A lysine stands at the edge of the binding site on this target, a regulator from Bacillus or possibly one domain of it. Its positive charge borders a largely hydrophobic helical surface, and a short loop completes the site.

Target sequence: MESKHSNTFQIIKDYMDTLVYSVKSKFDDYDIALLTMLFETKRMSQNTKVKRVYLYNSYSFIHQNYITALLKEAFKGVIEIVEKDTLNLTYEGLQKKNVDIIISNVKLEIKDIPVVQISDMPTDKELSKIKKLL

Starting sequence of the 91-residue minibinder: SKKMKIKKLIEILMSLIKLNSELKEKGGLTDKEKAEIIFKEQEKFIKKYPEFGDELQEGLNDAKENMGNPQIVNLSFMASVLLMLINEENQ

A model of the two together, with the target as the first chain:
Amino acid sequence: MESKHSNTFQIIKDYMDTLVYSVKSKFDDYDIALLTMLFETKRMSQNTKVKRVYLYNSYSFIHQNYITALLKEAFKGVIEIVEKDTLNLTYEGLQKKNVDIIISNVKLEIKDIPVVQISDMPTDKELSKIKKLL
Amino acid sequence: SKKMKIKKLIEILMSLIKLNSELKEKGGLTDKEKAEIIFKEQEKFIKKYPEFGDELQEGLNDAKENMGNPQIVNLSFMASVLLMLINEENQ
Repeated sequence: MESKHSNTFQIIKDYMDTLVYSVKSKFDDYDIALLTMLFETKRMSQNTKVKRVYLYNSYSFIHQNYITALLKEAFKGVIEIVEKDTLNLTYEGLQKKNVDIIISNVKLEIKDIPVVQISDMPTDKELSKIKKLL
Repeated sequence: SKKMKIKKLIEILMSLIKLNSELKEKGGLTDKEKAEIIFKEQEKFIKKYPEFGDELQEGLNDAKENMGNPQIVNLSFMASVLLMLINEENQ
């Protein structure tokens, strides 16, 4: 099984060797290894900051499951769909669940939380609009 | 634009690599003095590019915890810049 960390070292080395050559610096493989460890620490911490999404669907459980599956596939590893049954649709309720974005099948305006309205069969344009907010 | 953001991030990296090399060649400075010079330059980039906001500030905070070691001060901030650069290129 290939290690992600050894690939990361080579990616960073490729970037840094070009820059280091351009400025005539003596930045060696030890420095790149330290940089790689610091980079991976930050990347791992950043990956735990998944965006929490509230999916508002007032019509059906089956439709909600379809949209949930579509969003999970499109934004794999970037979003977490928050359960709505434990939350009133209010600013304070959404803040208690740490909701970052609302995706809705109806027009909504919630203070200080972005809302993206989508159709029942979301288009690539609508998915791109969501991606910009993540 | 994406290309302009990438250019700015590369500018930061090249400037900090160059500064660190110059400080290594310059005699008469303690490690703490070198770290302070590098840290001040990092603060200038945060002010120059406020659009990079929290991510650069996080890098600066990590650097501040290591002010006895100029190489770690440099690398801590550069890791944040590099992470932004790679994330931007992958979008």

All structures and outcomes here are computed predictions, plausible but untested by experiment.

In the starting design, L13, M14 and I17 of binder helix 1 gather around target L19. Binder helix 4 lays L75, M78, A79, L82, L83 and I86 across a surface that includes target Y15, F27 and F39. The lysine, target K42, forms a salt bridge with binder D62 and a hydrogen bond with binder S80. Each variant is made from, and compared with, the best design so far, called the parent.

## Variant 1: E55->K and I86->S

Together, E55->K in helix 3 and I86->S in helix 4 are predicted to be neutral, and the parent is retained. Binder residue 55 only grazes target Q46 with either charge. The small serine at 86 still meets target F39 but no longer reaches Y15, and binder E89 also stops packing against that tyrosine. Some packing at this end of helix 4 appears dispensable.

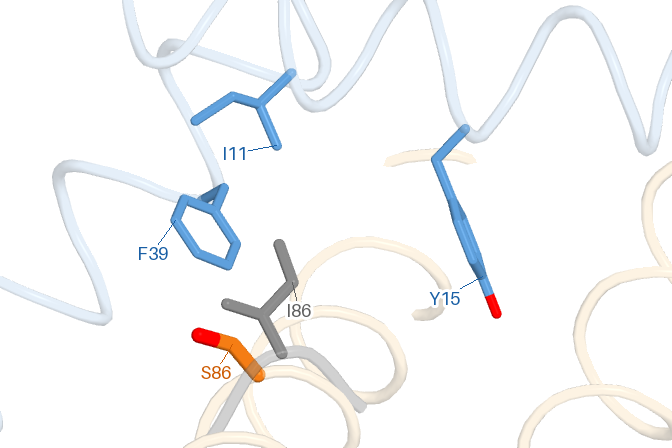
Binder I86->S near target Y15 and F39, with the old side chain in gray, the new one in orange and target residues in blue. Only one of the repeated predictions is pictured each time, with dashes for its possible hydrogen bonds; only those that persist from model to model count as bonds in the text.

## Variant 2: I17->W and L82->V

Combining I17->W in helix 1 with L82->V in helix 4 is predicted to be strongly deleterious, and neither is kept. In the parent, I17 nestles among target M16, L19, V20 and V23, while L82 meets target I12, Y15, L35 and F39. The variant cannot be placed reliably on the target, so its contacts are unknown. Tryptophan may overfill one patch, or valine may underfill the other.

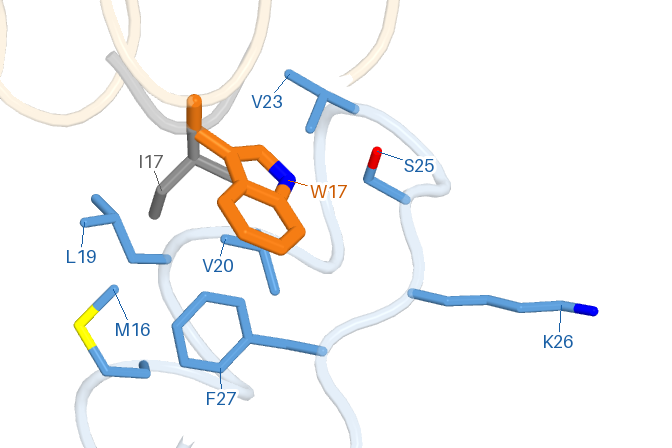
Binder I17->W with target M16, L19, V20, V23 and nearby loop residues.

## Variant 3: D62->P

D62->P in helix 3 is predicted to be neutral, so the parent stands. The salt bridge to target K42 gives way to a marginal contact. Elsewhere, binder S21 gains a hydrogen bond to the backbone of target K26, while binder L75 and M78 lose some packing. The salt bridge may contribute little, as is common for charge pairs that compete with water.

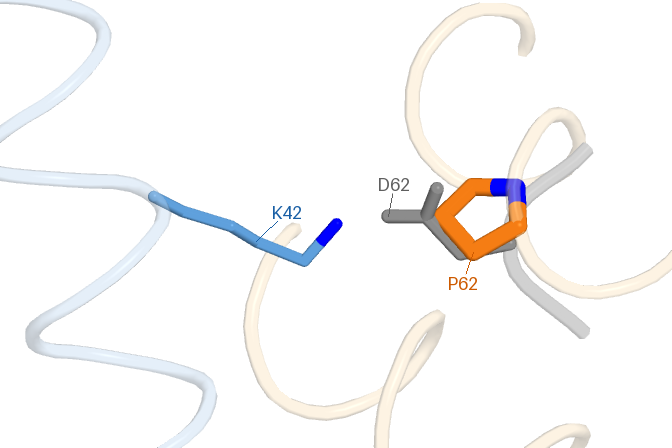
Binder D62->P beside target K42.

## Variant 4: L82->F

The prediction for L82->F in helix 4 is also neutral, and the mutation is not adopted. Phenylalanine preserves the contacts with target Y15, L35 and F39 and exchanges I12 for M16, while binder I86 loses target Y15. This hydrophobic patch seems to accept a ring by redistributing its packing, with no net gain.

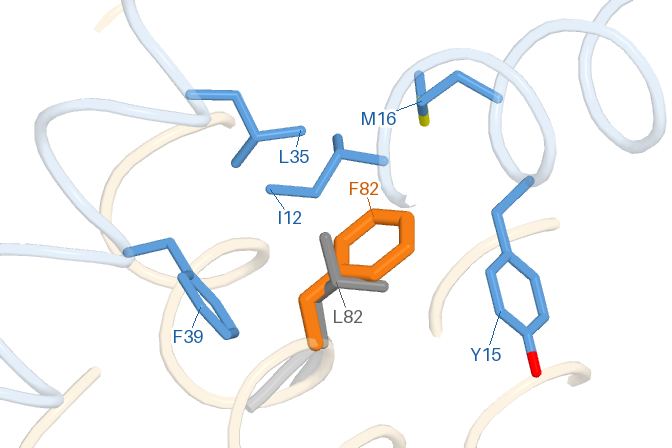
Binder L82->F among target I12, Y15, M16, L35 and F39.

## Variant 5: Q71->E

Q71->E in helix 4 is predicted to make no appreciable difference, leaving the parent in place. A hydrogen bond to target D31 is replaced by a close approach of two negative charges, and binder M78 loses contact with target M16. Such a pairing is normally unfavorable, so the tolerance suggests that solvent screens it or that this contact carries little weight.

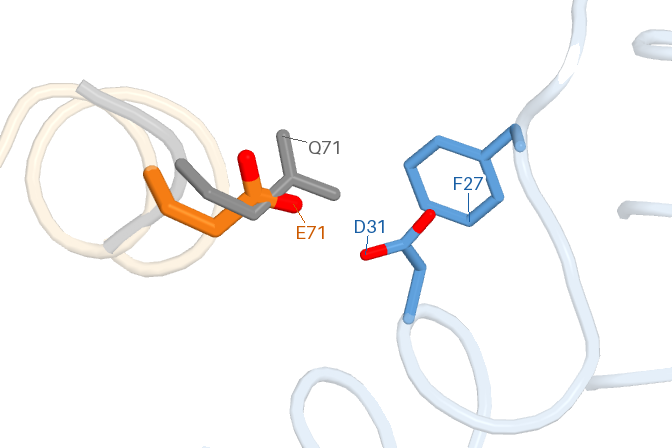
Binder Q71->E near target F27 and D31.

## Variant 6: E55->N

A neutral outcome is predicted for E55->N in helix 3, which is not carried forward. Asparagine, like glutamate, only brushes target Q46. Taken with the earlier lysine, this suggests that charge matters little at this peripheral position.

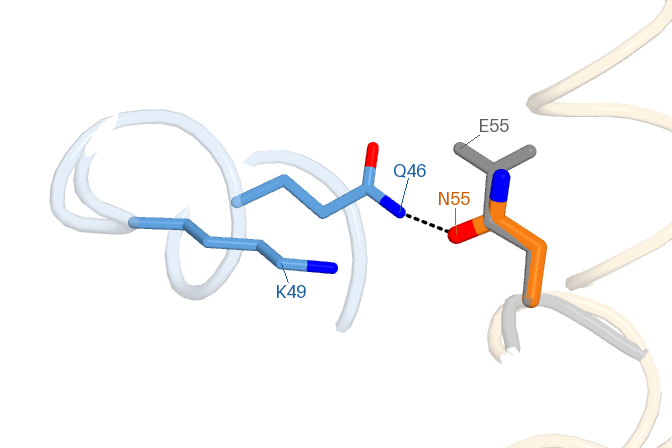
Binder E55->N near target Q46 and K49, with the old binder overlaid on the new pose.

## Variant 7: S21->G and S76->D

S21->G in helix 1 and S76->D in helix 4 are jointly predicted to be beneficial, and this variant becomes the parent. Whereas S76 scarcely reaches target L38 and K42, aspartate rests against L38 and forms a salt bridge with K42.

Glycine at 21 gives up the serine's hydrogen bond and packing with target S25, which now bonds to the backbone of binder I17. Binder I17 and N20 also gain contact with target F27, although binder L75 and M78 lose some packing. Charge pairing at the lysine and a closer fit of helix 1 to the loop are both plausible causes, but neither mutation is tested alone.

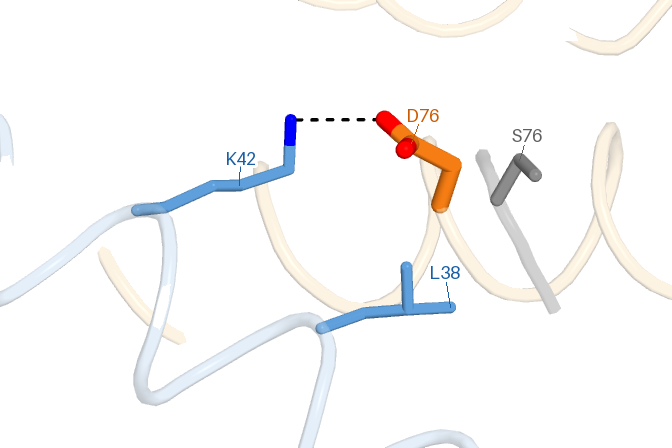
Binder S76->D beside target L38 and K42.

## Variant 8: L13->R and L75->I

The pair L13->R in helix 1 and L75->I in helix 4 is predicted to be highly deleterious and is discarded. In the parent, L13 lies against target M16 and L19, and L75 against target F27 and L34. No dependable arrangement of the complex emerges for the variant. Arginine would bring a charge onto a nonpolar surface, and isoleucine, which branches nearer the backbone, might fit poorly. Either or both could be responsible.

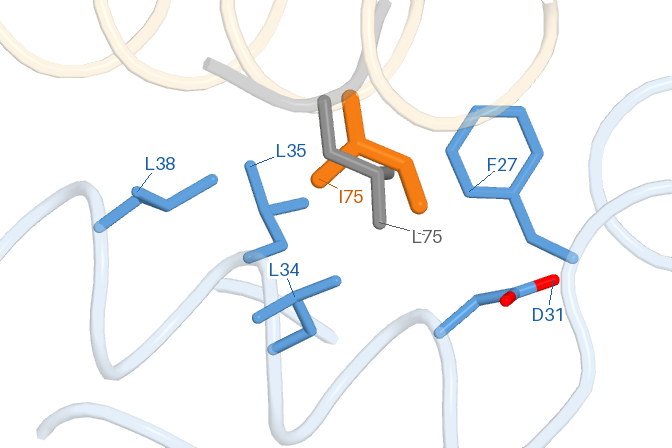
Binder L75->I with target F27, D31, L34, L35 and L38.

## Variant 9: L60->K

L60->K in helix 3 is predicted to be neutral, and the parent is unchanged. Neither side chain makes a lasting contact with the target, which probably explains why so large a chemical change has so little effect.

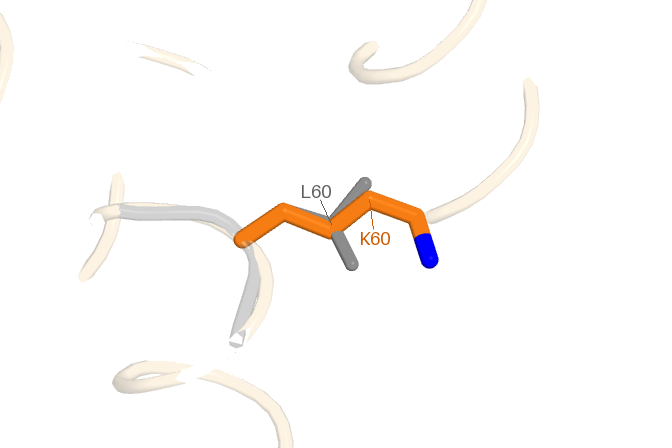
Binder L60->K, with the old binder overlaid on the new pose and no target residue near enough to draw.

## Variant 10: I17->M and L82->M

Introducing I17->M in helix 1 with L82->M in helix 4 is predicted to be deleterious, so both are dropped. Methionine at 17 keeps most of the isoleucine's contacts but loses target V20. At 82, it retains target I12 and F39 and adds L35. Along the loop, a salt bridge forms between binder K24 and target D28 as another, between binder E25 and target K26, breaks. These exchanges do not clearly explain the decline, though flexible methionines may cost more to hold in place.

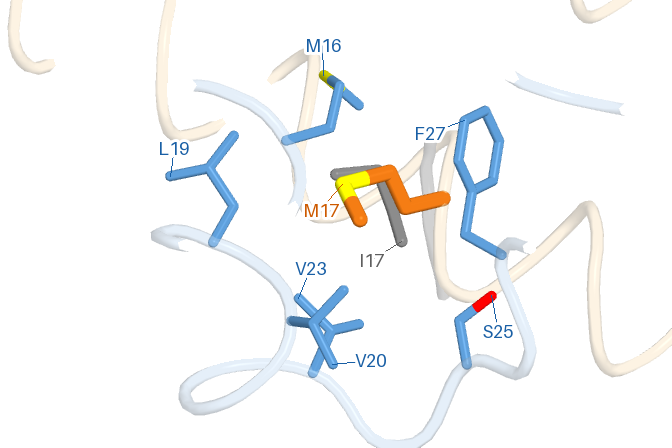
Binder I17->M among target M16, L19, V20, V23, S25 and F27.

## Variant 11: D62->S

For D62->S in helix 3, the predicted effect is neutral, and aspartate stays. Serine replaces the salt bridge to target K42 with a hydrogen bond, and the bridge from binder E25 to target K26 is lost. As with proline earlier, the result implies that position 62 does not need a negative charge.

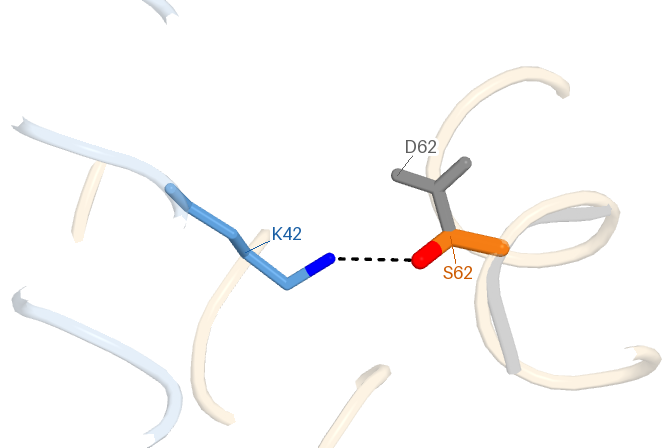
Binder D62->S beside target K42.

## Variant 12: N20->F

N20->F in helix 1 is predicted to be beneficial and joins G21 and D76 in the new parent. Asparagine contacts only target F27, whereas phenylalanine lies against both F27 and D31. The backbone of binder G21 gains a hydrogen bond to target S25, and binder K24 now meets target K26 and pairs with D28. Binder I17 loses target F27, and binder Q71 loses its bond to target D31. The ring probably offers F27 a better nonpolar partner and helps seat helix 1 along the loop.

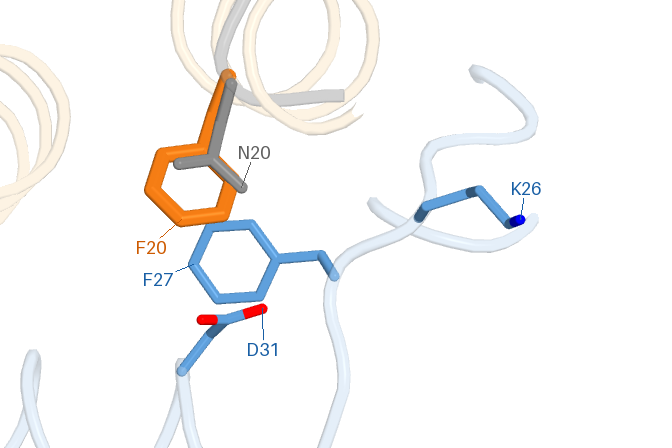
Binder N20->F near target K26, F27 and D31.

## Variant 13: S15->P and M67->K

A strongly deleterious effect is predicted for S15->P in helix 1 combined with M67->K in a binder loop, and the parent is retained. Neither position contacts the target consistently, before or after. Yet the contacts of helix 1 shift: binder L9 and I10 gain packing, while binder M14 loses target L19, I17 loses target V23 and G21 loses its bond to target S25. Proline lacks the amide hydrogen that a helix needs and may distort this one, although a contribution from M67->K cannot be excluded.

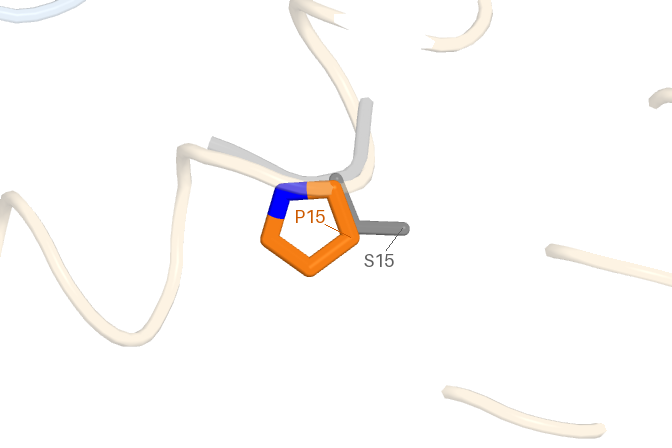
Binder S15->P, with no target residue near enough to draw.

## Variant 14: L13->V

On its own, L13->V in helix 1 is predicted to be strongly deleterious, and leucine is kept. Valine still touches target L19 and adds M16, so the local contacts do not explain the result. Farther along the helix, binder K18 loses target V23, F20 loses target D31 and G21 loses its bond to target S25, while binder Q71 and D76 gain contacts. The shorter side chain, which also favors helices less, may alter how helix 1 sits.

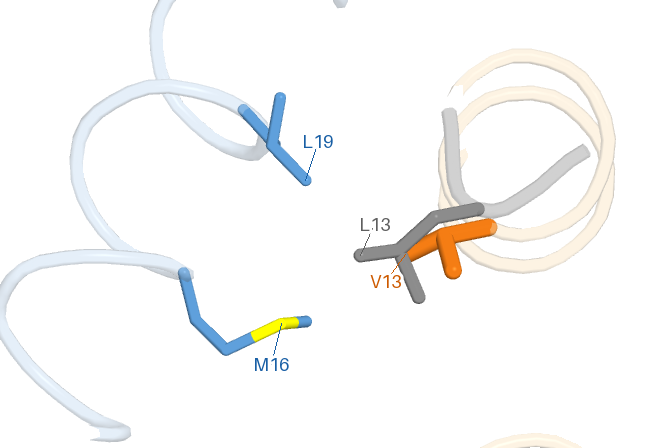
Binder L13->V beside target M16 and L19.

## Variant 15: F20->E

F20->E in helix 1 is predicted to be deleterious and is not adopted. Glutamate still contacts target F27 but not D31. Binder G21 and K24 lose their respective contacts with target S25 and K26, while binder I17 regains target F27 and Q71 regains target D31. This reverses much of what accompanies N20->F, supporting the inference that a ring suits this spot better than a polar group. The nearby target aspartates may also disfavor an acid.

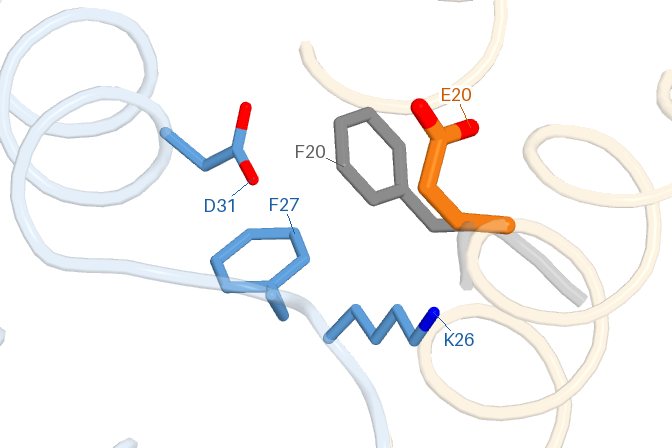
Binder F20->E near target K26, F27 and D31.

## Variant 16: M14->K and K18->Y

M14->K and K18->Y, both in helix 1, are predicted to be neutral in combination, and neither is carried forward. Position 14 keeps target L19 and V23, and position 18 keeps V23, although binder L82 loses target L35. The hydrocarbon stem of lysine can probably stand in for methionine while its charge remains in solvent.

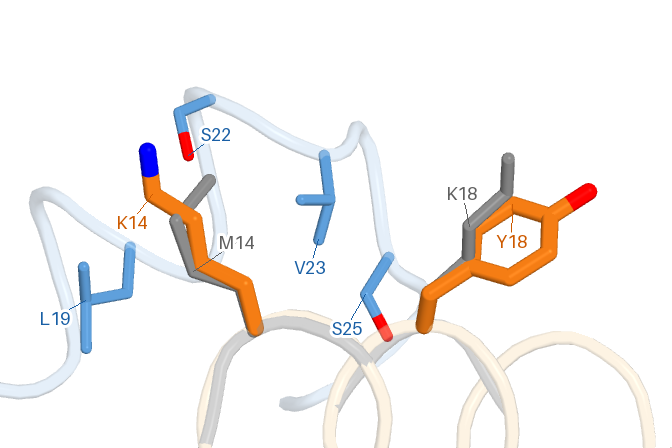
Binder M14->K and K18->Y with target L19, S22, V23 and S25.

## Variant 17: K18->Y

Tested alone, K18->Y is predicted to be neutral, and the parent remains. Tyrosine rests against target V23 just as lysine does, and its ring finds no new partner. Comparison with the preceding variant suggests that M14->K also has little effect.

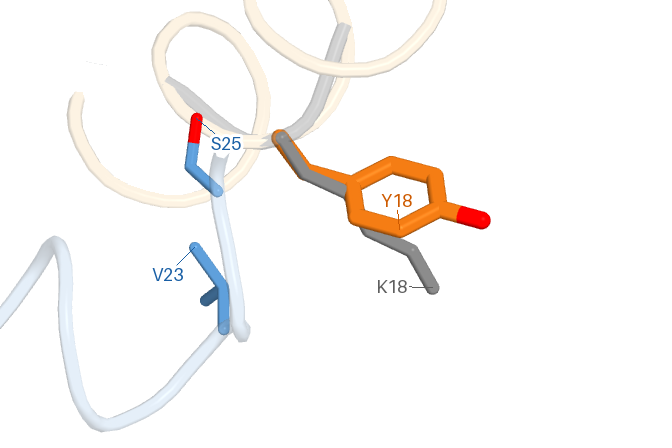
Binder K18->Y beside target V23 and S25.

## Final design and target preferences

The best design is variant 12, which carries N20->F, S21->G and S76->D. It is predicted to be far better than the starting design, and its interface is modelled with confidence.

Final sequence: SKKMKIKKLIEILMSLIKLFGELKEKGGLTDKEKAEIIFKEQEKFIKKYPEFGDELQEGLNDAKENMGNPQIVNLDFMASVLLMLINEENQ

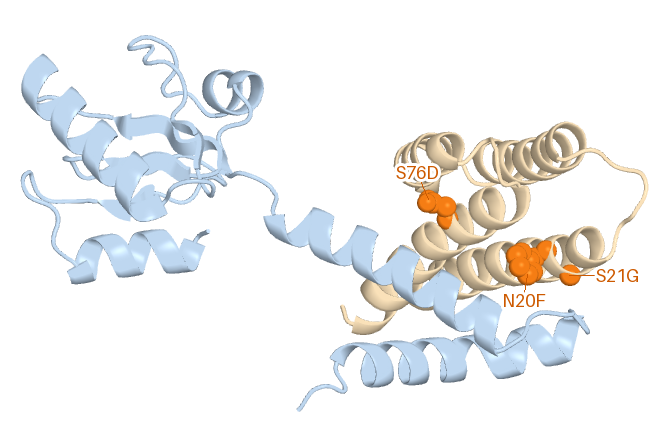
The final complex, with the target in pale blue, the binder in pale orange and side chains that differ from the start as orange spheres.

The predictions favor a binder that covers the target's hydrophobic surface with two helices. On helix 1, they favor leucine at 13 against target L19, and probably isoleucine at 17 among target M16, L19, V20 and V23. On helix 4, nonpolar residues at 75, 78, 79, 82 and 83 cover the surface around target F27, L35 and F39, with leucine or phenylalanine acceptable at 82. Around this core, they favor phenylalanine at 20 against target F27, along with the combination of glycine at 21 beside the target loop and aspartate at 76 facing target K42. Binder positions 14, 18, 55, 60, 62, 71 and 86 tolerate the replacements tried.

The predictions argue directly against valine at 13 and glutamate at 20. On the evidence of paired mutations only, they also caution against proline within helix 1, arginine at 13, tryptophan or methionine at 17, isoleucine at 75, and valine or methionine at 82.